# Shaping a minibinder for an SRPBCC domain protein

The target is a ligand-binding SRPBCC domain-containing protein from Pseudomonadota, possibly just one domain of it. The site combines a largely hydrophobic helical stretch, charged at one end, with nonpolar side chains from nearby strands and loops.

Target sequence: MKIYRLYRRQELKMSIEQAWQFFSSPHNLNQITPSFFHVDITSPVPDDLYAGLMISYRMKAVFGISMAWLSEISHCEKPKRFIYQQCVGPFHFWNHEVSFTQQDEKIMLEDIVFYSMRWSWLGDLLHAMVIHDKLKRIFDARQDYLQAHWGTLAKSERL

Starting 74-residue minibinder: MEELLKYIADFYKELFGKEFKSAEEIFDFLSQFSDEDARRVAEAFKKRLRQDYKDGKLANLSDEEMAVVEFILF

Predicted structure:
Amino acid sequence: MKIYRLYRRQELKMSIEQAWQFFSSPHNLNQITPSFFHVDITSPVPDDLYAGLMISYRMKAVFGISMAWLSEISHCEKPKRFIYQQCVGPFHFWNHEVSFTQQDEKIMLEDIVFYSMRWSWLGDLLHAMVIHDKLKRIFDARQDYLQAHWGTLAKSERL
Amino acid sequence: MEELLKYIADFYKELFGKEFKSAEEIFDFLSQFSDEDARRVAEAFKKRLRQDYKDGKLANLSDEEMAVVEFILF
Repeated sequence: MKIYRLYRRQELKMSIEQAWQFFSSPHNLNQITPSFFHVDITSPVPDDLYAGLMISYRMKAVFGISMAWLSEISHCEKPKRFIYQQCVGPFHFWNHEVSFTQQDEKIMLEDIVFYSMRWSWLGDLLHAMVIHDKLKRIFDARQDYLQAHWGTLAKSERL
Repeated sequence: MEELLKYIADFYKELFGKEFKSAEEIFDFLSQFSDEDARRVAEAFKKRLRQDYKDGKLANLSDEEMAVVEFILF
């Protein structure tokens, strides 16, 4: 079984308070996810995150299959960082840290994901074939959205 | 997940003429490819999978296997 890592960093023209307000909302994160991955949030979402908060989602059924995703906020250090991890879902393990570092009138957003696939070698095969690229495209779409709204670099440069 | 693995093994057998008995064997085989060639194999796989999905040829898959297929395609 392999442990995979996805890392992204992106400079955004936001205050750290603005970044916290935006990224700590599951609704906002859903909006920047590609439409083919939109999910319905099925649990109450409080105004602020806290450690131990459980957030549940439901994917759209195509063949009448309803897939539940359950995440826990395992760490919350407002306004600097939070960690959520998947309790139920397609991964064996999924831990996503989101952090913000203030740099003058900008922030550095960092996403660090550690994850592993279910189903032993079949999961690792599916990862090598299709899932790694799928995850890359999701995070690329997130970065493109954020660049368009709060980007600090010349429009021709991409991270 | 037995039926999805069999489907993948059949795809590799049809494309490369090799019999594979485990996901590990297919994984090791794929690791020999350049990134570009591996991407071409992945696109061929998705094309066949999409056609079989449309044609109703995946009825033997479990609900969990079908959820994975739909994640791959959509």

All structures here are predicted, and the binding outcomes are computed from them rather than measured. Each design makes substitutions in the best binder so far, the incumbent, and is compared with it.

## 1. I8A + I26L + D63K

What does I8A + I26L + D63K do to binding? It greatly weakens predicted binding, so the starting design remains the incumbent.

In the starting binder, Ile8 of helix 1 grazes target Leu122, Leu125, Leu126 and Met129. Binder Ile26 in helix 2 rests on target Leu125, and Asp63 in helix 4 on target Ile65. The variant cannot be placed reliably, so its contacts offer no explanation.

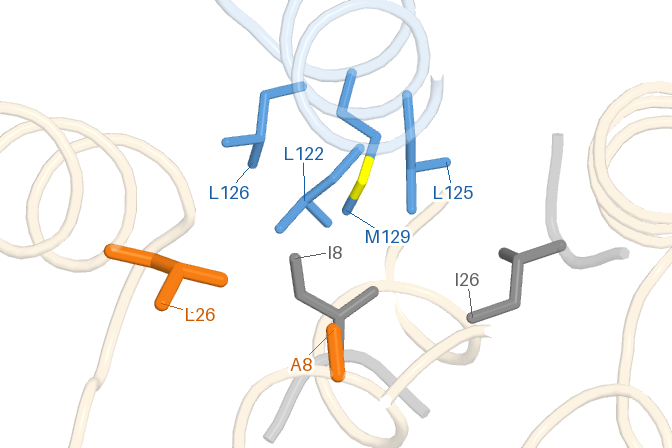
I8A and I26L, with old side chains gray, new ones orange, and target Leu122, Leu125, Leu126 and Met129 blue. In every panel, a dashed line is a polar contact in that particular model; some don't hold up in repeat predictions, and the text doesn't count them.

## 2. A42R + V68A + E70K

Should we expect A42R + V68A + E70K to boost binding? Yes, a boost is predicted, and all three substitutions carry forward.

In binder helix 3, Ala42 only brushes target Met129, whereas arginine lies against Met129 and Val130 and forms a salt bridge with target Asp133. In helix 4, Ala68 keeps valine's contact with target Trp119, and position 70 trades glancing contact with target Val62 and Phe63 for packing against Ile65. Charge pairing and added packing may both help, but neither is isolated.

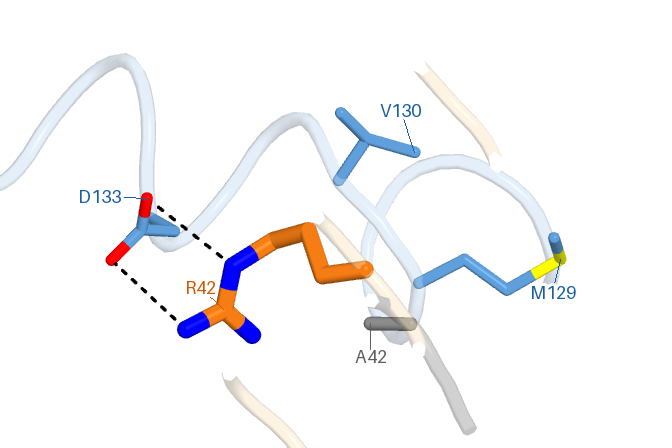
A42R beside target Met129, Val130 and Asp133.

## 3. A23I + F45W + A68P

Does A23I + F45W + A68P compromise recognition of the target? Yes, predicted recognition suffers badly, and the incumbent stays.

Binder position 23 in helix 2 still meets target Trp121 and Leu125. In helix 3, Trp45 extends phenylalanine's contact with target Met129 to Leu126 and Val130, while binder Pro68 adds target Leu126 to Trp119. These wider contacts do not explain the decline. Proline may distort helix 4, or the bulkier side chains may crowd the interface.

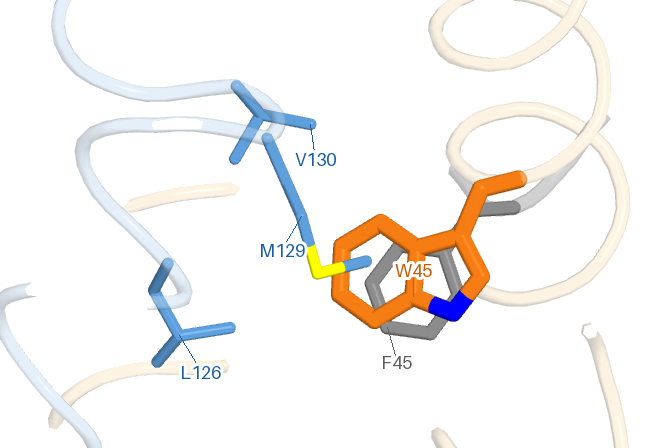
F45W beside target Leu126, Met129 and Val130.

## 4. K54I

With K54I, would you call the result a stronger or weaker binder? Stronger, by prediction, and it becomes the incumbent.

Both lysine and isoleucine at this helix 3 position lie against target Phe63. The gain belongs to this substitution alone, probably because a branched, uncharged hydrocarbon suits this nonpolar spot better than a flexible, charged chain.

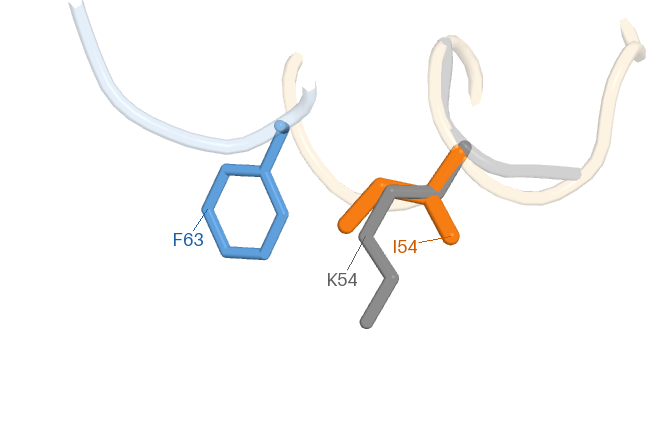
K54I beside target Phe63.

## 5. R50H + A67S + A68S

Which way does affinity move with R50H + A67S + A68S? Sharply downward in the prediction, so the substitutions are dropped.

Binder His50 in helix 3 keeps arginine's contact with target Phe63. In helix 4, Ser67 loses alanine's faint touch on target Trp119, and Ser68 gives up packing on that ring, merely grazing target Leu126. Serine's hydroxyl may be poorly accommodated here, and serine also favors helices less than alanine does.

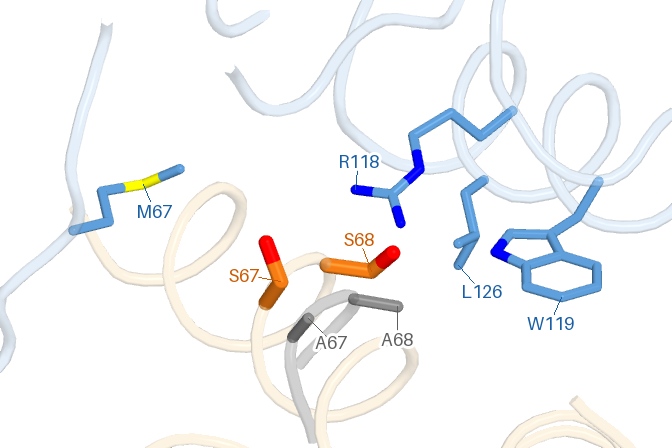
A67S and A68S near target Met67, Arg118, Trp119 and Leu126.

## 6. F74I

What does F74I do to binding? Nothing notable; predicted binding holds steady, and the incumbent keeps Phe74.

At the binder's C-terminus, either residue contacts target Phe37, Met59 and Met67 and makes a backbone hydrogen bond to target Lys134. Isoleucine exchanges target Lys60 and Ala61 for Ile65 and Ser66, apparently an even trade.

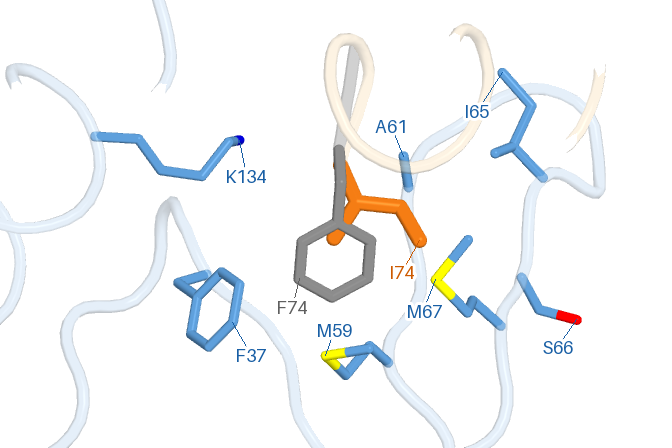
F74I among target Phe37, Met59, Ala61, Ile65, Ser66, Met67 and Lys134.

## 7. F27K + A67E + F74I

Should we expect F27K + A67E + F74I to boost binding? Yes, the prediction improves, making this the new incumbent.

In binder helix 2, Phe27 covers target Asp124, Leu125 and Ala128, while lysine retains only Leu125. Binder Leu30 now settles against target Ala128 and Met129, and binder Met1 reaches target Trp121. Binder Glu67 only skims target Met67 and Trp119, and Ile74 repeats its contacts from design 6. Since F74I alone is neutral, the gain probably involves the other substitutions, perhaps through repacking of helix 2.

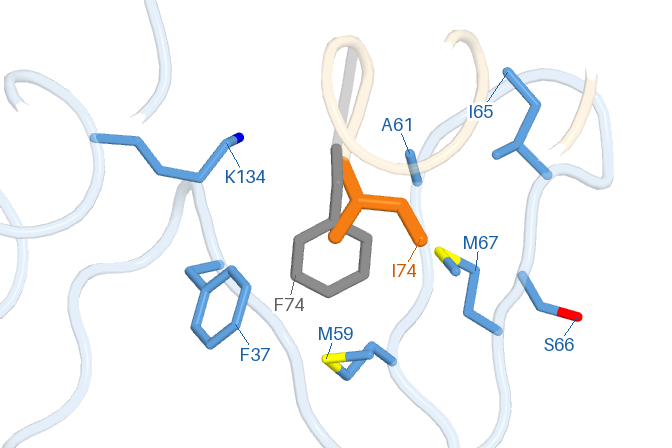
F74I with target residues including Phe37, Met59, Ile65 and Met67.

## 8. Y12W + A68V + F71Y

Does Y12W + A68V + F71Y compromise recognition? Yes, severely, according to the prediction, and the incumbent stands.

Binder Tyr12 in helix 1 contacts target Met129, and binder Ala68 contacts target Trp119. Phe71 in helix 4 nestles among target Met67, Pro90, Phe91, Met117, Trp119 and Ile131. No dependable bound arrangement emerges for the variant. Burying a hydroxyl in that nonpolar pocket could be costly, as could extra bulk at binder positions 12 and 68.

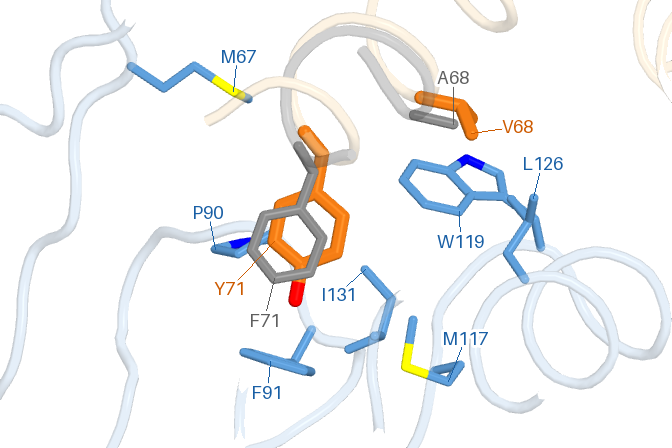
F71Y and A68V among target Met67, Pro90, Phe91, Met117, Trp119, Leu126 and Ile131.

## 9. I26F + R42K + F45E

Would I26F + R42K + F45E make a stronger or weaker binder? A much weaker one is predicted, so nothing carries forward.

Binder Phe26 spreads beyond target Leu125 to Ala128 and Met129. Binder Lys42 preserves the salt bridge to target Asp133 but leaves Val130, touching Met129 and hydrogen bonding to the backbone of target Ala128. Binder Glu45 still meets target Met129, while binder Tyr12 loses it. Replacing an aromatic ring with a carboxylate against methionine is a plausible cause, though not an isolated one.

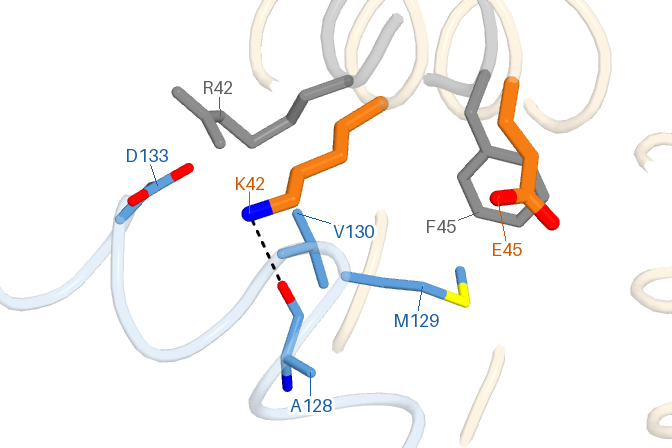
R42K and F45E beside target Ala128, Met129, Val130 and Asp133.

## 10. K27R + D35E + Y53F

Which way does affinity move with K27R + D35E + Y53F? Predicted affinity stays about level, and the incumbent is retained.

Binder Arg27 keeps target Leu125 and adds Asp124, but approaches the like charge of target Lys2. In helix 3, position 35 has no lasting target contact with either acid. Binder Phe53 meets target Ile65 as tyrosine does, suggesting that the hydroxyl is dispensable.

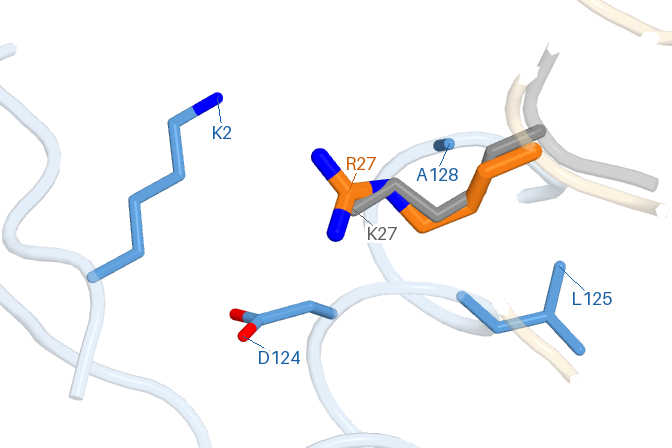
K27R near target Lys2, Asp124, Leu125 and Ala128.

## 11. E2D

What does E2D do to binding? Very little is predicted to change, and it is not adopted.

Glu2 in binder helix 1 only grazes target Trp121. The shorter aspartate keeps the charge and loses that touch, which seems to contribute little.

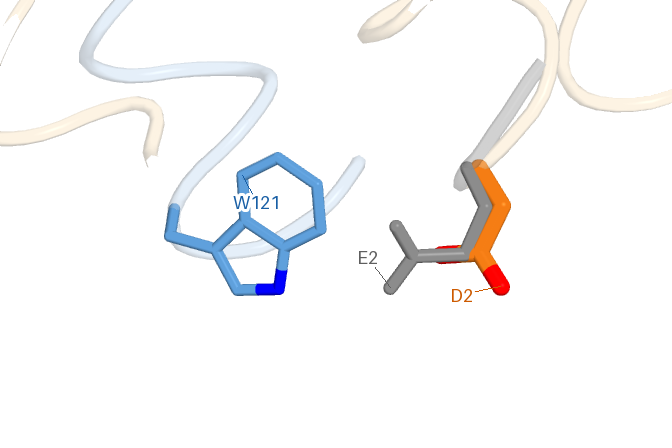
E2D near target Trp121.

## 12. K46R + E64D + L73I

Should we expect K46R + E64D + L73I to boost binding? No, expect a decline; the incumbent stays.

In binder helix 3, Arg46 replaces lysine's packing on target Val130 with a hydrogen bond to its backbone, and remains near the positive target Arg137. In helix 4, Asp64 keeps the backbone hydrogen bond to target Trp119 but loses glutamate's packing there. Binder position 73 still meets target Ile65, while binder Ile72 loses its backbone hydrogen bond to target Lys134. Even conservative substitutions may remove useful packing.

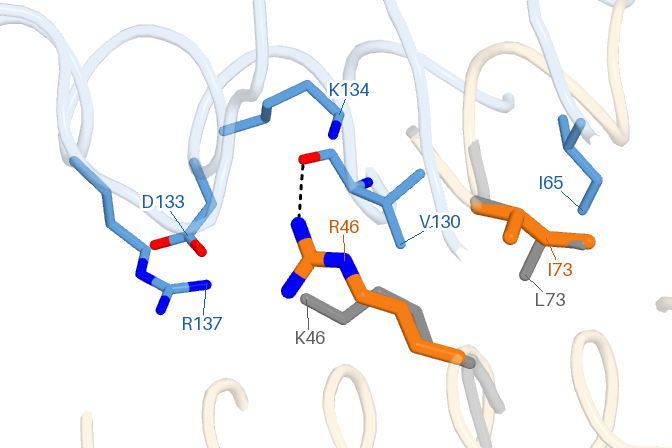
K46R and L73I with target Ile65, Val130, Asp133, Lys134 and Arg137.

## 13. E24Q + F33L + R42A

Does E24Q + F33L + R42A compromise recognition? No, predicted recognition is essentially unaffected, and the incumbent remains.

Binder positions 24, in helix 2, and 33, in a loop, make no sustained target contact before or after. Binder Ala42 keeps target Val130 but loses the salt bridge to Asp133. Binder Arg39 takes over that pairing, which may compensate, although it also nears target Lys136 and Arg137.

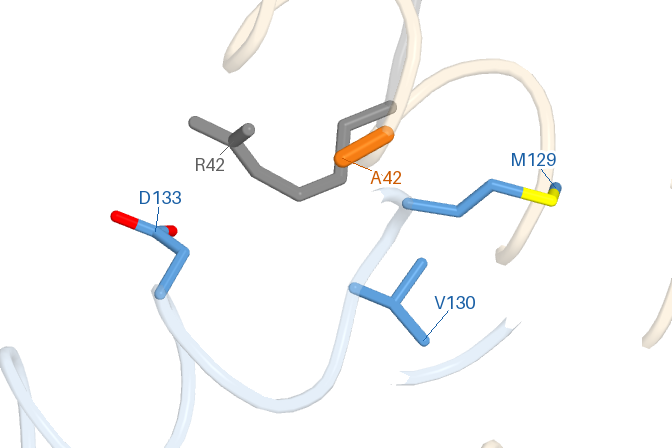
R42A beside target Met129, Val130 and Asp133.

## 14. Y12F + K27F + Y53R

With Y12F + K27F + Y53R, is the binder stronger or weaker? Far weaker as modelled, so the design is set aside.

Binder Phe12 retains target Met129. Restoring binder Phe27 adds target Ala128 to Leu125, while binder Leu30 loses Ala128. Binder Arg53 keeps target Ile65 and adds a hydrogen bond to the backbone of target Phe63. Elsewhere, binder Ala23 loses target Leu125, and binder Glu64 loses its backbone hydrogen bond to target Trp119. Disturbed helix 2 packing or a new charge beside nonpolar residues could be responsible.

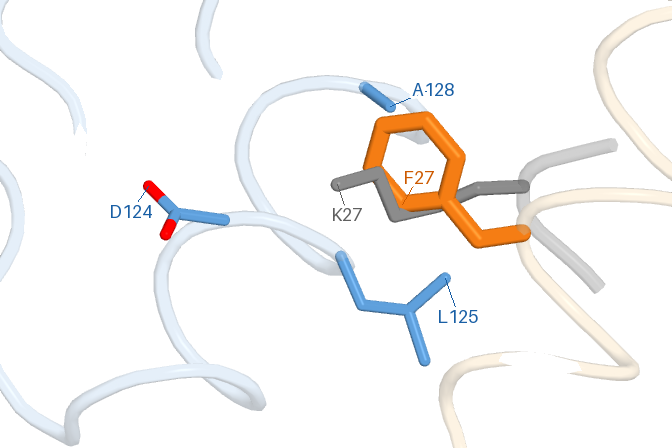
K27F beside target Asp124, Leu125 and Ala128.

## 15. I74T

Which direction does affinity move with I74T? Computed affinity stays put, and the incumbent keeps isoleucine.

Threonine gives up packing on target Phe37, Met59, Ile65, Ser66 and Met67, instead touching target Ala61 and hydrogen bonding to target Lys134. That polar interaction may offset the loss, or packing at the binder's terminus may matter little.

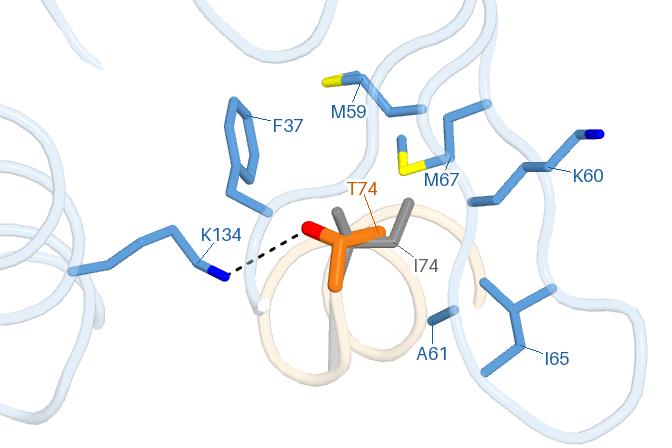
I74T among target Phe37, Met59, Lys60, Ala61, Ile65, Met67 and Lys134.

## 16. A68G

What does A68G do to binding? Predicted binding holds steady, so alanine stays.

Binder Ala68 rests against target Trp119, whereas glycine only brushes Trp119 and Leu126. The methyl group therefore seems dispensable, and losing its packing is unlikely by itself to explain design 5.

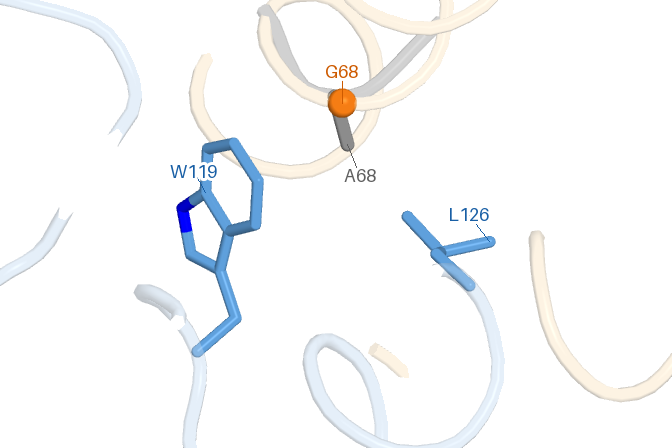
A68G beside target Trp119 and Leu126.

## 17. F45M + E64A + F71M

Should we expect F45M + E64A + F71M to boost binding? No, expect a steep decline; the incumbent is kept.

Binder Met45 still contacts target Met129, but binder Ala64 loses both the packing and the backbone hydrogen bond at target Trp119. Binder Met71 stays in phenylalanine's pocket, losing target Met67 and gaining a backbone hydrogen bond to target Lys134. Binder Tyr12, Leu30 and Lys46 also lose packing. Flexible methionines may fill these spaces less well than rings, though E64A could share the blame.

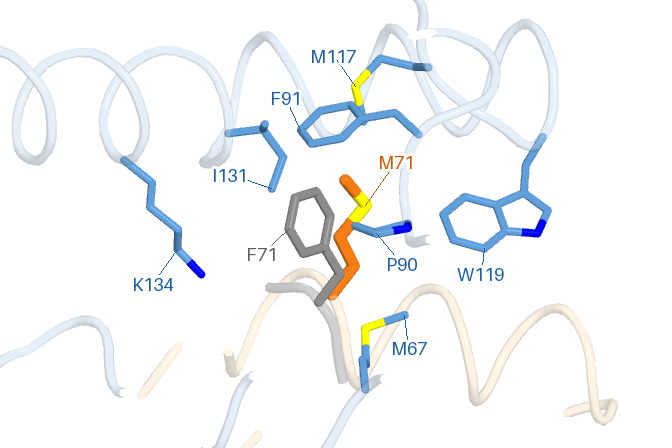
F71M among target Met67, Pro90, Phe91, Met117, Trp119, Ile131 and Lys134.

## What this target wants from a binder

Design 7 is the best overall, carrying F27K + A42R + K54I + A67E + V68A + E70K + F74I. It is predicted to bind far better than the starting design, with a confidently modelled interface.

Final sequence: MEELLKYIADFYKELFGKEFKSAEEIKDFLSQFSDEDARRVREAFKKRLRQDYIDGKLANLSDEEMEAVKFILI

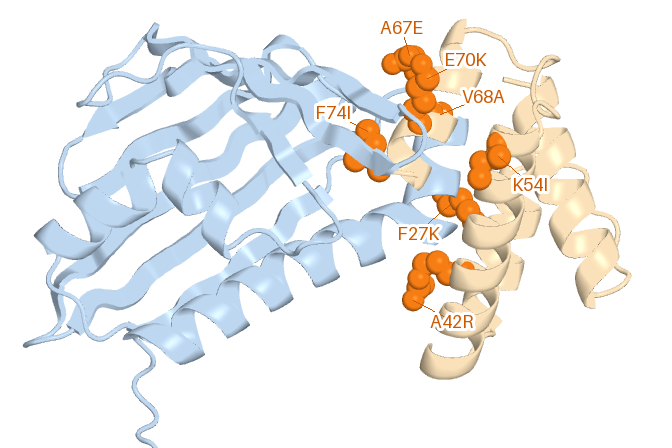
The final complex, with the target pale blue, the binder pale orange and side chains that differ from the start as orange spheres.

The predictions favor broad nonpolar coverage. Binder Ile8, Tyr12, Ile26, Leu30 and Phe45 cover the patch around target Leu125 and Met129, while binder Phe71 fills the pocket beside target Phe91 and Trp119. The clearest single gain comes from isoleucine at binder position 54 against target Phe63. Every design replacing binder Phe45 or Phe71 fares much worse, although always with other substitutions present.

Around this core, the predictions favor alanine or glycine at binder position 68, a long positive side chain at 27, an aromatic ring at 53, and an arginine within reach of target Asp133. They also support keeping binder Lys46, Glu64 and Lys70, whose long chains provide packing. Binder positions 2 and 74 tolerate the replacements tried.

On the less certain evidence of combined substitutions, the predictions favor avoiding charge at binder positions 45 and 53, a hydroxyl at 71, proline at 68, and serines at 67 and 68.